The target is a TerB family tellurite resistance protein from a Flavobacteriales bacterium, possibly a single domain of it: MTTTHPELYANIGFVLYSIAASDRRIAPAEVEVFKQQVKKNWLPLEDSTDEFGTDAAHYYISISFDYAHEQGMSADDAFERFKDHYRDAPGSYDEVTRQLVRNTAAAIAAAFSGKNKTELVRARTGGGLVRT

The starting design is a 78-residue minibinder: KKKKKKKKKSVFPKSYLKSMAKKIAKFIKKLKKFKKNGDVDSEEYKETKKAVIILIRFLLRYSKDLAKKLLKKYAKVQ

Here is the predicted structure of the unmutated complex.
């Protein structure tokens, strides 16, 4: 299944938002942490050769996050959007991309609530455990 | 339900495309400031310019009206 890099990165923004919004609040400091982590982890992507460029990844991720936040999207709705795309294009989520998503999600989870969201990160990035 | 006439759920609904267009417009304003300051050789200018071009090309696929408005703004900065 083929997908575009903009669709891939937009949906990565949605899954990251779902982790950040899991406790209903996204404080201004948390938005800043998100943007810094996205830049840190995604800006130095190199070897992009497609016309949309992997070097624009952090823009698509940030745009989706901002959109979800502006719309008041629920964490579950954002996660469903990501899951729909993942089911349609699972091969687009290669090991490098998965690791970047996990690293970014972990940093967001650590900063956003002061609570451990490790199990939520694992569940939503393909890792395994869910606790309600 | 199975009919193709109904638009399928898209990553990029109209409200998403409008939010993207707003961000692109902000980047174009940033390019204008860089040019006024003579900072056209900076890494941030080069990256912002590339992002504007990439995002406008993408937006052309989903909203020609928004993309054309942004292209006009971009052209005036150049």
């Amino acid at each position: 299944m083929t997908t575009t890099h903009p669709e891939l990165y937009a949906n990565i923004g949605f899954v990251l938002y779902s982790i950040a919004a899991s406790d209903r609040r996204i404080a201004p400091a948390e938005v800043e942490v998100f943007k810094q982590q996205v830049k840190k982890n995604w800006l130095p992507l190199e070897d992009s050769t497609d016309e949309f460029g992997t070097d624009a990844a952090h823009y698509y991720i940030s745009i989706s996050f901002d959109y979800a936040h502006e719309q008041g999207m629920s964490a579950d709705d954002a996660f469903e959007r990501f899951k729909d795309h993942y089911r349609d294009a699972p091969g687009s989520y290669d090991e490098v991309t998965r690791q970047l998503v996990r690293n970014t999600a972990a940093a967001i989870a650590a900063a956003f609530s002061g609570k451990n969201k490790t199990e939520l990160v694992r569940a939503r990035t393909g890792g395994g455990l869910v606790r309600t | 339900k199975k009919k193709k006439k109904k638009k399928k759920k898209s990553v990029f609904p109209k409200s998403y495309l409008k939010s993207m267009a707003k961000k692109i417009a902000k980047f174009i304003k940033k390019l204008k400031k860089f040019k006024k300051n003579g900072d056209v050789d900076s890494e941030e200018y080069k990256e912002t310019k590339k992002a504007v071009i990439i995002l406008i090309r993408f937006l052309l696929r989903y909203s020609k009206d928004l993309a054309k408005k942004l292209l006009k703004k971009y052209a005036k900065v150049q």

The site is mostly helical. The target's Y59, Y60, I63 and Y67 form a hydrophobic strip, with its P6, A10 and F14 alongside and its acidic E7, D55, D66 and E70 around the edges. The binder covers this surface with two helices and the loop that precedes them.

None of these binders has been made or assayed, so every structure and binding effect is a prediction. Each mutant is compared with the parent, meaning the best design at that point, and all substitutions are in the binder.

## Mutant 1: S10D

Once S10D is introduced, the binder is predicted to be neither tighter nor weaker, and the parent stays. The binder's S10 sits in the loop without a stable partner, and aspartate only grazes the target's R81. The charges are complementary, but so slight an encounter probably earns little.

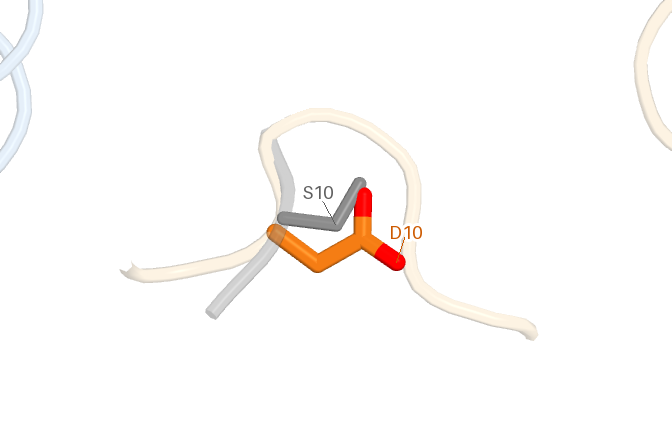
S10D, with the old side chain gray and the new one orange; target residues, blue in these close-ups, are too distant to appear here. Only one of the repeated predictions is pictured each time, with dashes for its possible hydrogen bonds; only those that persist from model to model count as bonds in the text.

## Mutant 2: F12Y+L55R

Introduced into the parent, F12Y+L55R produces a large loss in predicted binding and is dropped. In the parent, loop residue F12 rests on the target's E7 and A10, while L55 of helix 2 lies against the target's Y60 and I63. The mutant cannot be placed reliably, so there are no new contacts to read. Forcing a charged arginine onto the hydrophobic strip is a plausible cause, though the two substitutions cannot be separated.

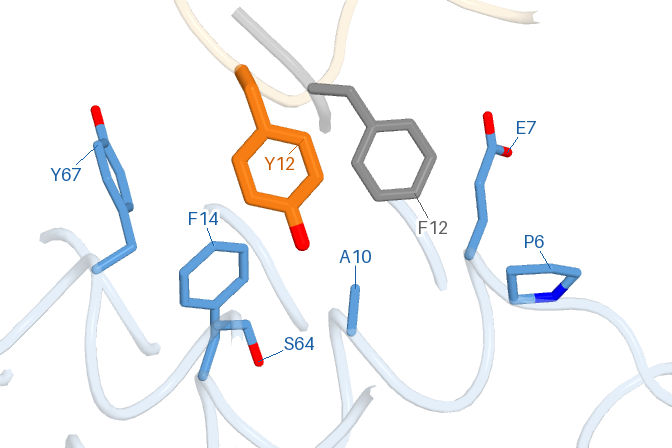
F12Y, with target residues P6, E7, A10, F14, S64 and Y67.

## Mutant 3: F12Y+F27R+Y62N

If F12Y+F27R+Y62N is made, the binder is expected to bind worse, so the parent stands. Binder residue 12 leaves the target's E7 and A10 for I63, S64 and Y67. On helix 1, F27R gives up packing against the target's Y59, and on helix 2, Y62N loses a glancing contact with the target's E7.

The whole binder shifts: its S15 loses a hydrogen bond to the target's Y67, and its Y16 comes off the target's F14 and I63. New contacts form, including the binder's F58 against the target's I63, but apparently do not compensate.

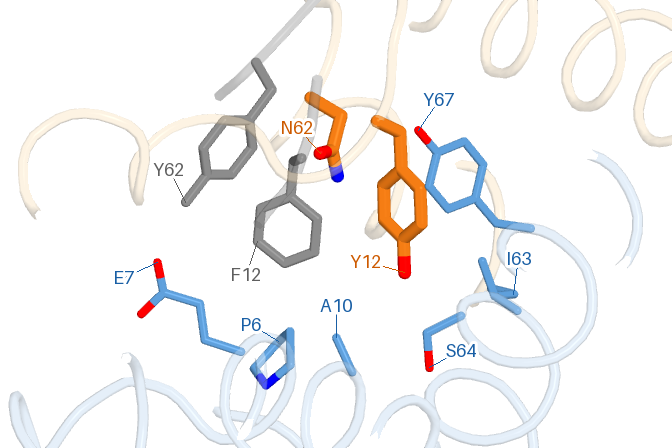
F12Y and Y62N, with target residues P6, E7, A10, I63, S64 and Y67.

## Mutant 4: S19F

The S19F variant gains predicted affinity and becomes the parent. Serine at this helix 1 position hydrogen-bonds to the target's E70, whereas phenylalanine lies across the target's I63, D66, Y67 and E70. Burying that much surface is probably worth more than a hydrogen bond that water can replace. Elsewhere, the binder's E47 gains a backbone hydrogen bond with the target's Y59, and the binder's Y16 loses contact with the target's I63.

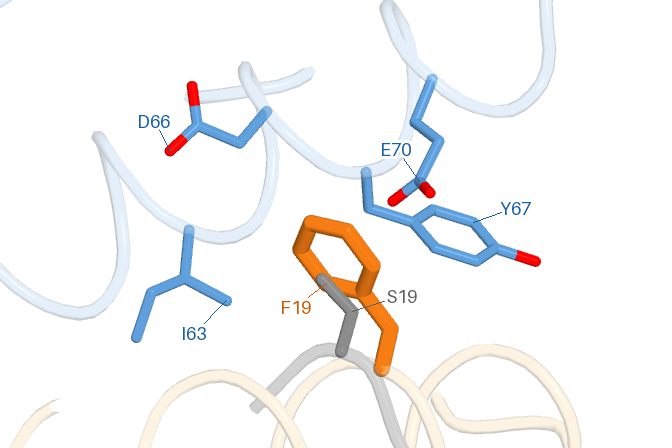
S19F, with target residues I63, D66, Y67 and E70.

## Mutant 5: K50R

Predicted binding after K50R is, tentatively, unchanged, and lysine stays. Either side chain reaches from helix 2 to form a salt bridge with the target's D55, which seems indifferent to which of them supplies the charge. Added packing between the binder's R57 and the target's F52 brings no evident benefit.

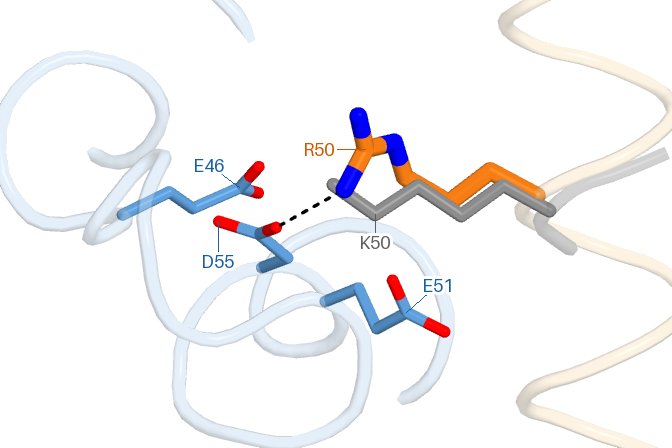
K50R, with target residues E46, E51 and D55.

## Mutant 6: F12A

Once F12A is introduced, the modelled binder becomes weaker, and the parent is retained. The phenylalanine ring covers the target's P6, E7 and A10, while alanine holds none of them. The binder's K23 also stops packing against the target's D66. A new hydrogen bond from the binder's Y62 to the target's E7 and some extra helix 2 packing presumably fall short of replacing the ring.

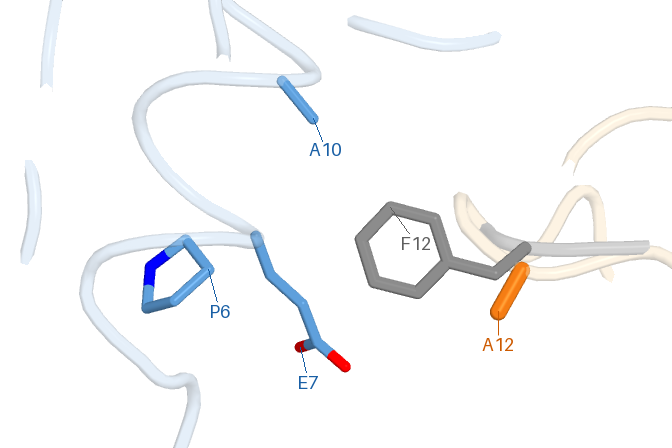
F12A, with target residues P6, E7 and A10.

## Mutant 7: F19S+E47Y+L55M

In the parent, F19S+E47Y+L55M produces a loss in computed binding and is not kept. The binder's S19 recovers its hydrogen bond to the target's E70 and still meets Y67, but no longer covers I63 or D66. On helix 2, the new Y47 lies against the target's K39, H58 and Y59 and hydrogen-bonds to H58. The binder's M55 retains contact with the target's I63 but loses Y60. Undoing S19F probably contributes to the loss, and the individual effects of the other two are unknown.

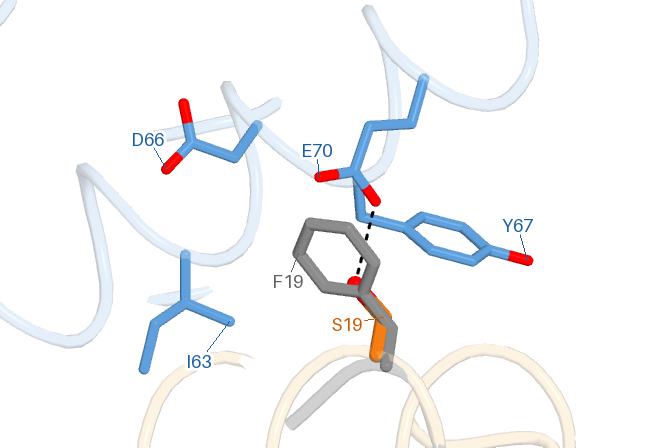
F19S, with target residues I63, D66, Y67 and E70.

## Mutant 8: F12A+P13Q+I54A

If F12A+P13Q+I54A is made, the binder is predicted to bind better, and all three substitutions are carried forward. F12A again vacates the target's P6, E7 and A10. However, where the binder's P13 only brushes the target's Y67, Q13 hydrogen-bonds to the target's R81. The binder's S10 now also bonds to that arginine and settles against the target's F14. On helix 2, I54A trades packing against the target's A56 for a backbone hydrogen bond with its Y60.

F12A alone is unfavorable in this same parent, so one or both of its companions must make the difference. Removing proline may free the loop to rearrange, and alanine may let helix 2 approach more closely.

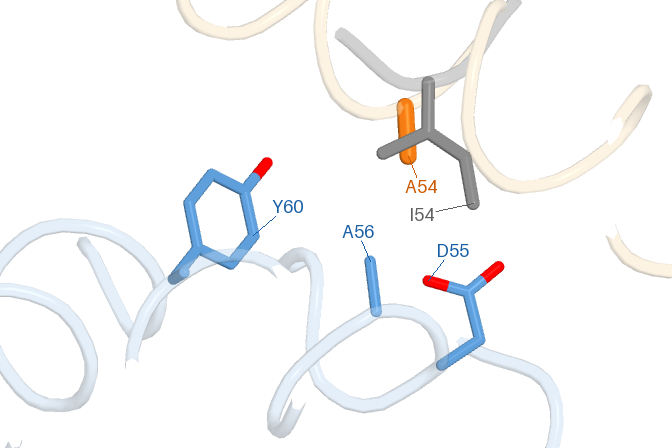
I54A, with target residues D55, A56 and Y60.

## Mutant 9: F19I

The F19I variant loses a great deal of predicted affinity and is discarded. Isoleucine still meets the target's Y67 and E70 but misses I63 and D66. Hydrophobicity alone seems insufficient here, since a short, branched side chain cannot span the surface that the flat ring covers.

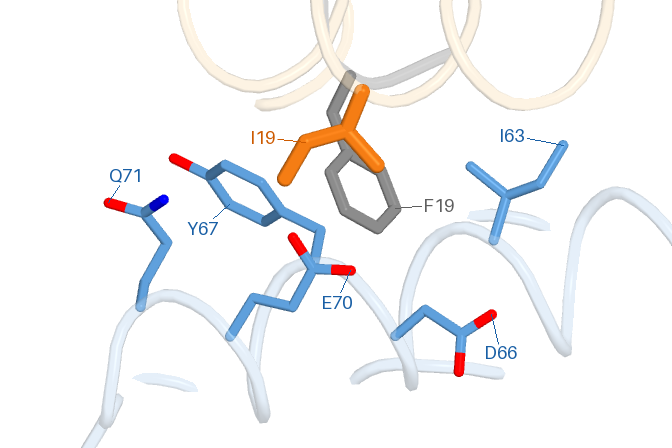
F19I, with target residues I63, D66, Y67, E70 and Q71.

## Mutant 10: L55F+R57H

Binding after L55F+R57H is sharply reduced, at least in prediction, and the parent stays. Phenylalanine keeps leucine's contacts with the target's Y60 and I63 and adds Y59. The binder's R57 has no lasting partner in the parent, and histidine merely skims the target's F52. These contacts do not explain the loss, although the ring may be too bulky for a space that suits leucine.

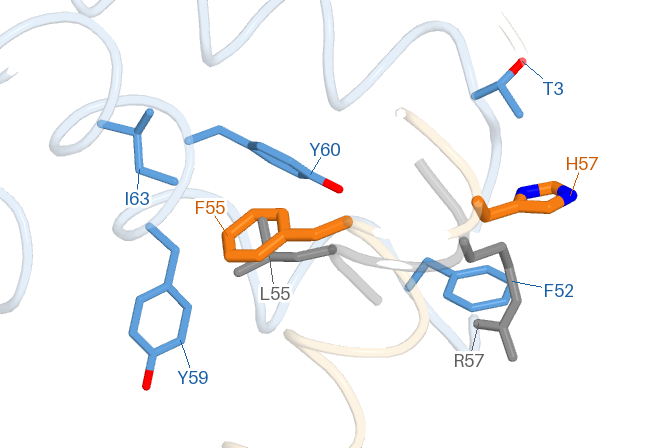
L55F and R57H, with target residues T3, F52, Y59, Y60 and I63.

## Mutant 11: M20Y+K22R

Once M20Y+K22R is introduced, the binder is predicted to become tighter, making this the new parent. Both positions are on helix 1. Methionine here contacts only the target's I63, while tyrosine reaches Y60 as well. Arginine preserves lysine's salt bridge to the target's E70. The added aromatic packing is the likelier source of the gain, although neither substitution is tried alone. Meanwhile, the binder's Y16 loses its hydrogen bond to the target's S64.

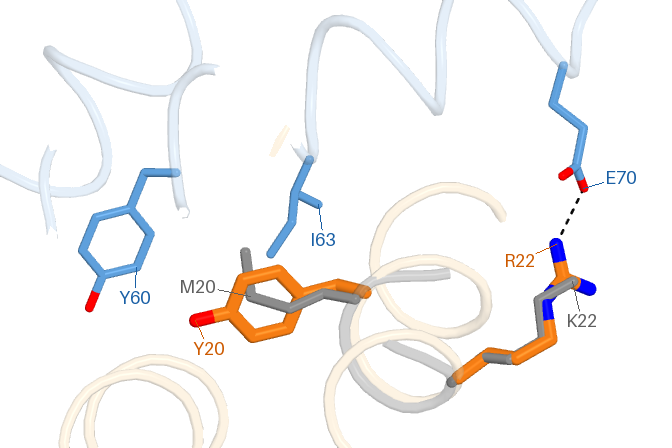
M20Y and K22R, with target residues Y60, I63 and E70.

## Mutant 12: K18L

Introduced into the parent, K18L produces no net change in predicted binding and is not adopted. Neither lysine nor leucine at this helix 1 position engages the target consistently, so the added hydrophobic surface presumably has nothing to bury against.

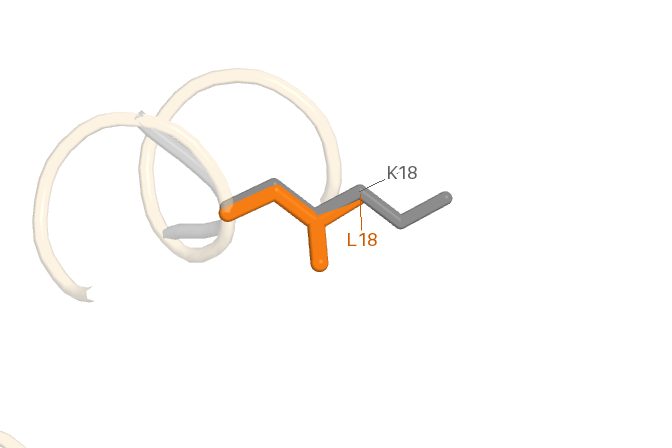
K18L, with no target residue near enough to be drawn.

## Mutant 13: R22Y

If R22Y is made, the binder is expected to bind about equally well, and arginine stays. The salt bridge to the target's E70 disappears, and tyrosine finds no stable contact in its place. This suggests the bridge is worth little, though relief of a close approach between two acids, the binder's E47 and the target's E46, could mask a cost.

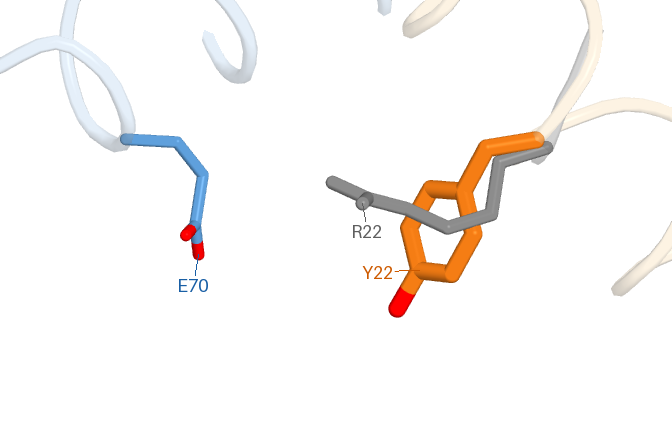
R22Y, with target residue E70.

## Mutant 14: Y16F

The Y16F variant suffers a large drop in computed affinity and is set aside. Both rings reach from helix 1 to the target's F14, S64 and Y67, and the parent already lacks the hydrogen bond to S64, so the contacts offer no explanation. The hydroxyl may suit this partly polar environment in a way they do not reveal.

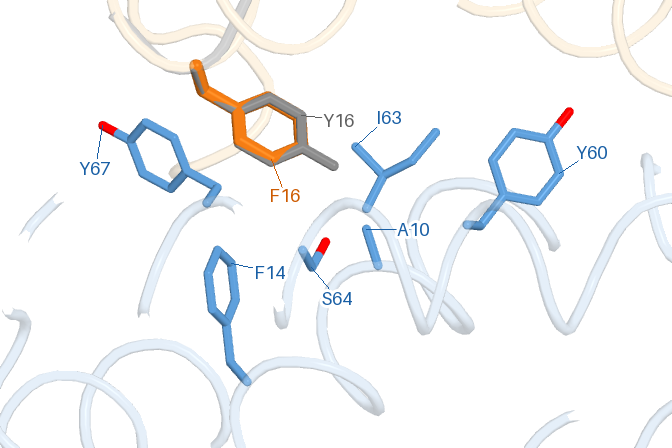
Y16F, with target residues A10, F14, Y60, I63, S64 and Y67.

## Mutant 15: Y16D

Predicted binding after Y16D is greatly reduced, and tyrosine stays. No reliable binding arrangement emerges for this mutant. Aspartate removes the ring that lies against the target's F14, S64 and Y67, and would probably leave a charge poorly solvated between aromatic side chains.

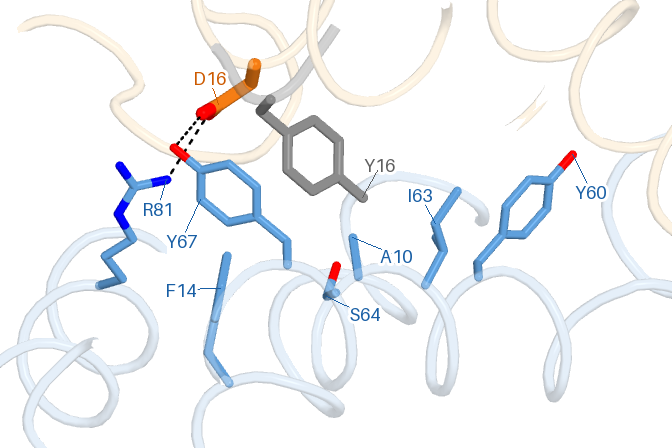
Y16D, with target residues A10, F14, Y60, I63, S64, Y67 and R81.

## Mutant 16: A51Q+R57H

Once A51Q+R57H is introduced, the binder is predicted to weaken, so the parent stands. The binder's A51, on helix 2, sits against the target's Y59, and glutamine extends that contact to A56. Histidine packs against the target's F52, which the parent's arginine does not hold. The extra contacts do not account for a loss. One possibility is that glutamine is too large and polar for a close helix contact.

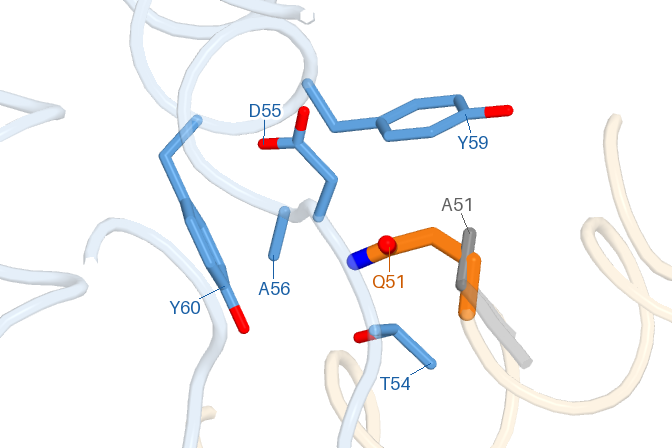
A51Q, with target residues T54, D55, A56, Y59 and Y60.

## Mutant 17: Y20W

Placed in the parent, Y20W produces a large loss in modelled binding and is dropped. Tryptophan meets the same target residues as tyrosine, Y60 and I63. The binder's Y16 regains its hydrogen bond to the target's S64, but the backbone hydrogen bond between the binder's A54 and the target's Y60 is lost. The larger indole may disturb the seating of helix 2.

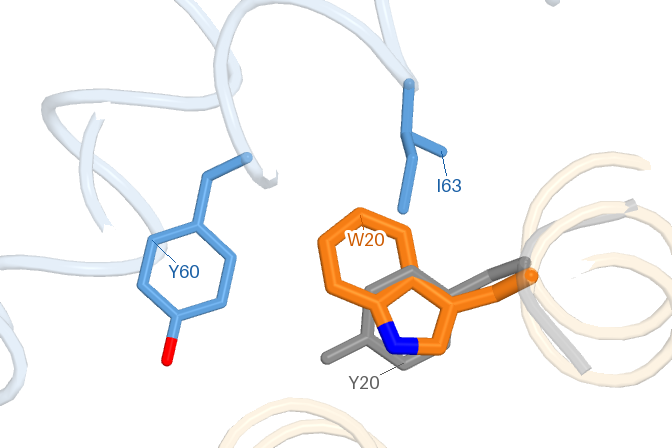
Y20W, with target residues Y60 and I63.

## Mutant 18: A51Q+Y62Q

If A51Q+Y62Q is made, the binder is expected to bind far worse, and neither substitution is kept. The binder's Q51 contacts the target's Y59 as alanine does, while binder residue 62 has no stable partner before or after. Nevertheless, the binder moves. Its K9 swaps a salt bridge with the target's E7 for one with D88, and its S10 lets go of the target's F14 and R81. Crowding at position 51 or a structural role for the binder's Y62 could be responsible.

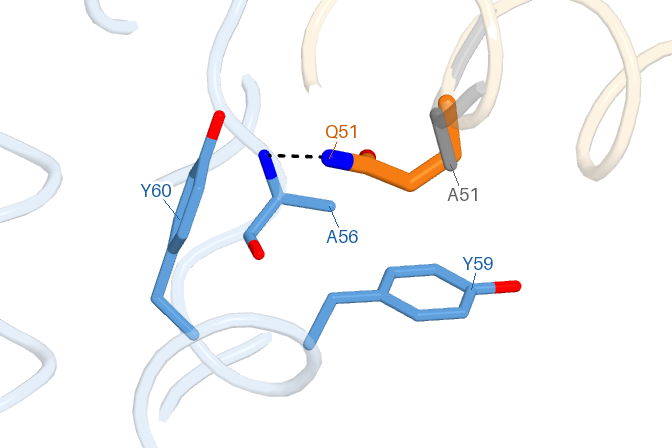
A51Q, with target residues A56, Y59 and Y60.

## The resulting design

The best design is mutant 11, which carries F12A+P13Q+S19F+M20Y+K22R+I54A relative to the start: KKKKKKKKKSVAQKSYLKFYARKIAKFIKKLKKFKKNGDVDSEEYKETKKAVIALIRFLLRYSKDLAKKLLKKYAKVQ

It is predicted to bind far better than the starting design, and its interface is modelled with confidence.

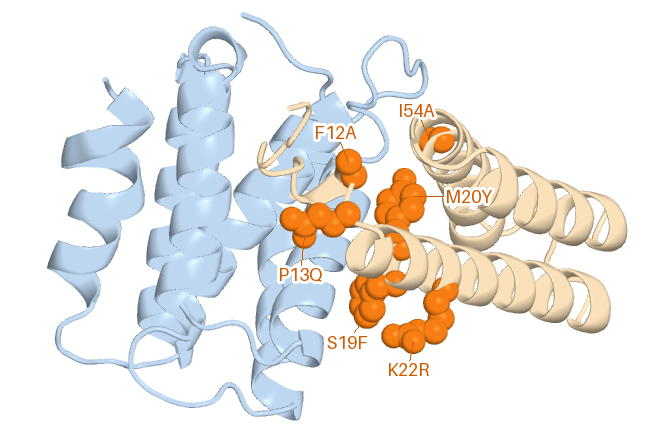
The final complex, with the target pale blue, the binder pale orange and the side chains that differ from the start as orange spheres.

## What this target wants

The predictions favor three specific aromatic residues on the binder's helix 1. Y16 lies against the target's F14, S64 and Y67, F19 spans the target's I63, D66, Y67 and E70, and Y20 covers the target's Y60 and I63. Even related side chains fare badly: phenylalanine at 16, isoleucine at 19 and tryptophan at 20.

On helix 2, the favored binder has compact nonpolar residues, A51, A54 and L55, facing the target's Y59, Y60 and I63, though that evidence comes from combined substitutions. In the loop, it has polar S10 and Q13 bonding to the target's R81. Without that arrangement, removing the binder's F12 costs predicted affinity.

The changes tried at peripheral binder positions 18, 22 and 50 make little difference. The predictions argue mainly against putting charge onto the hydrophobic strip, removing the helix 1 rings that cover it, and adding bulk where the helices already meet closely.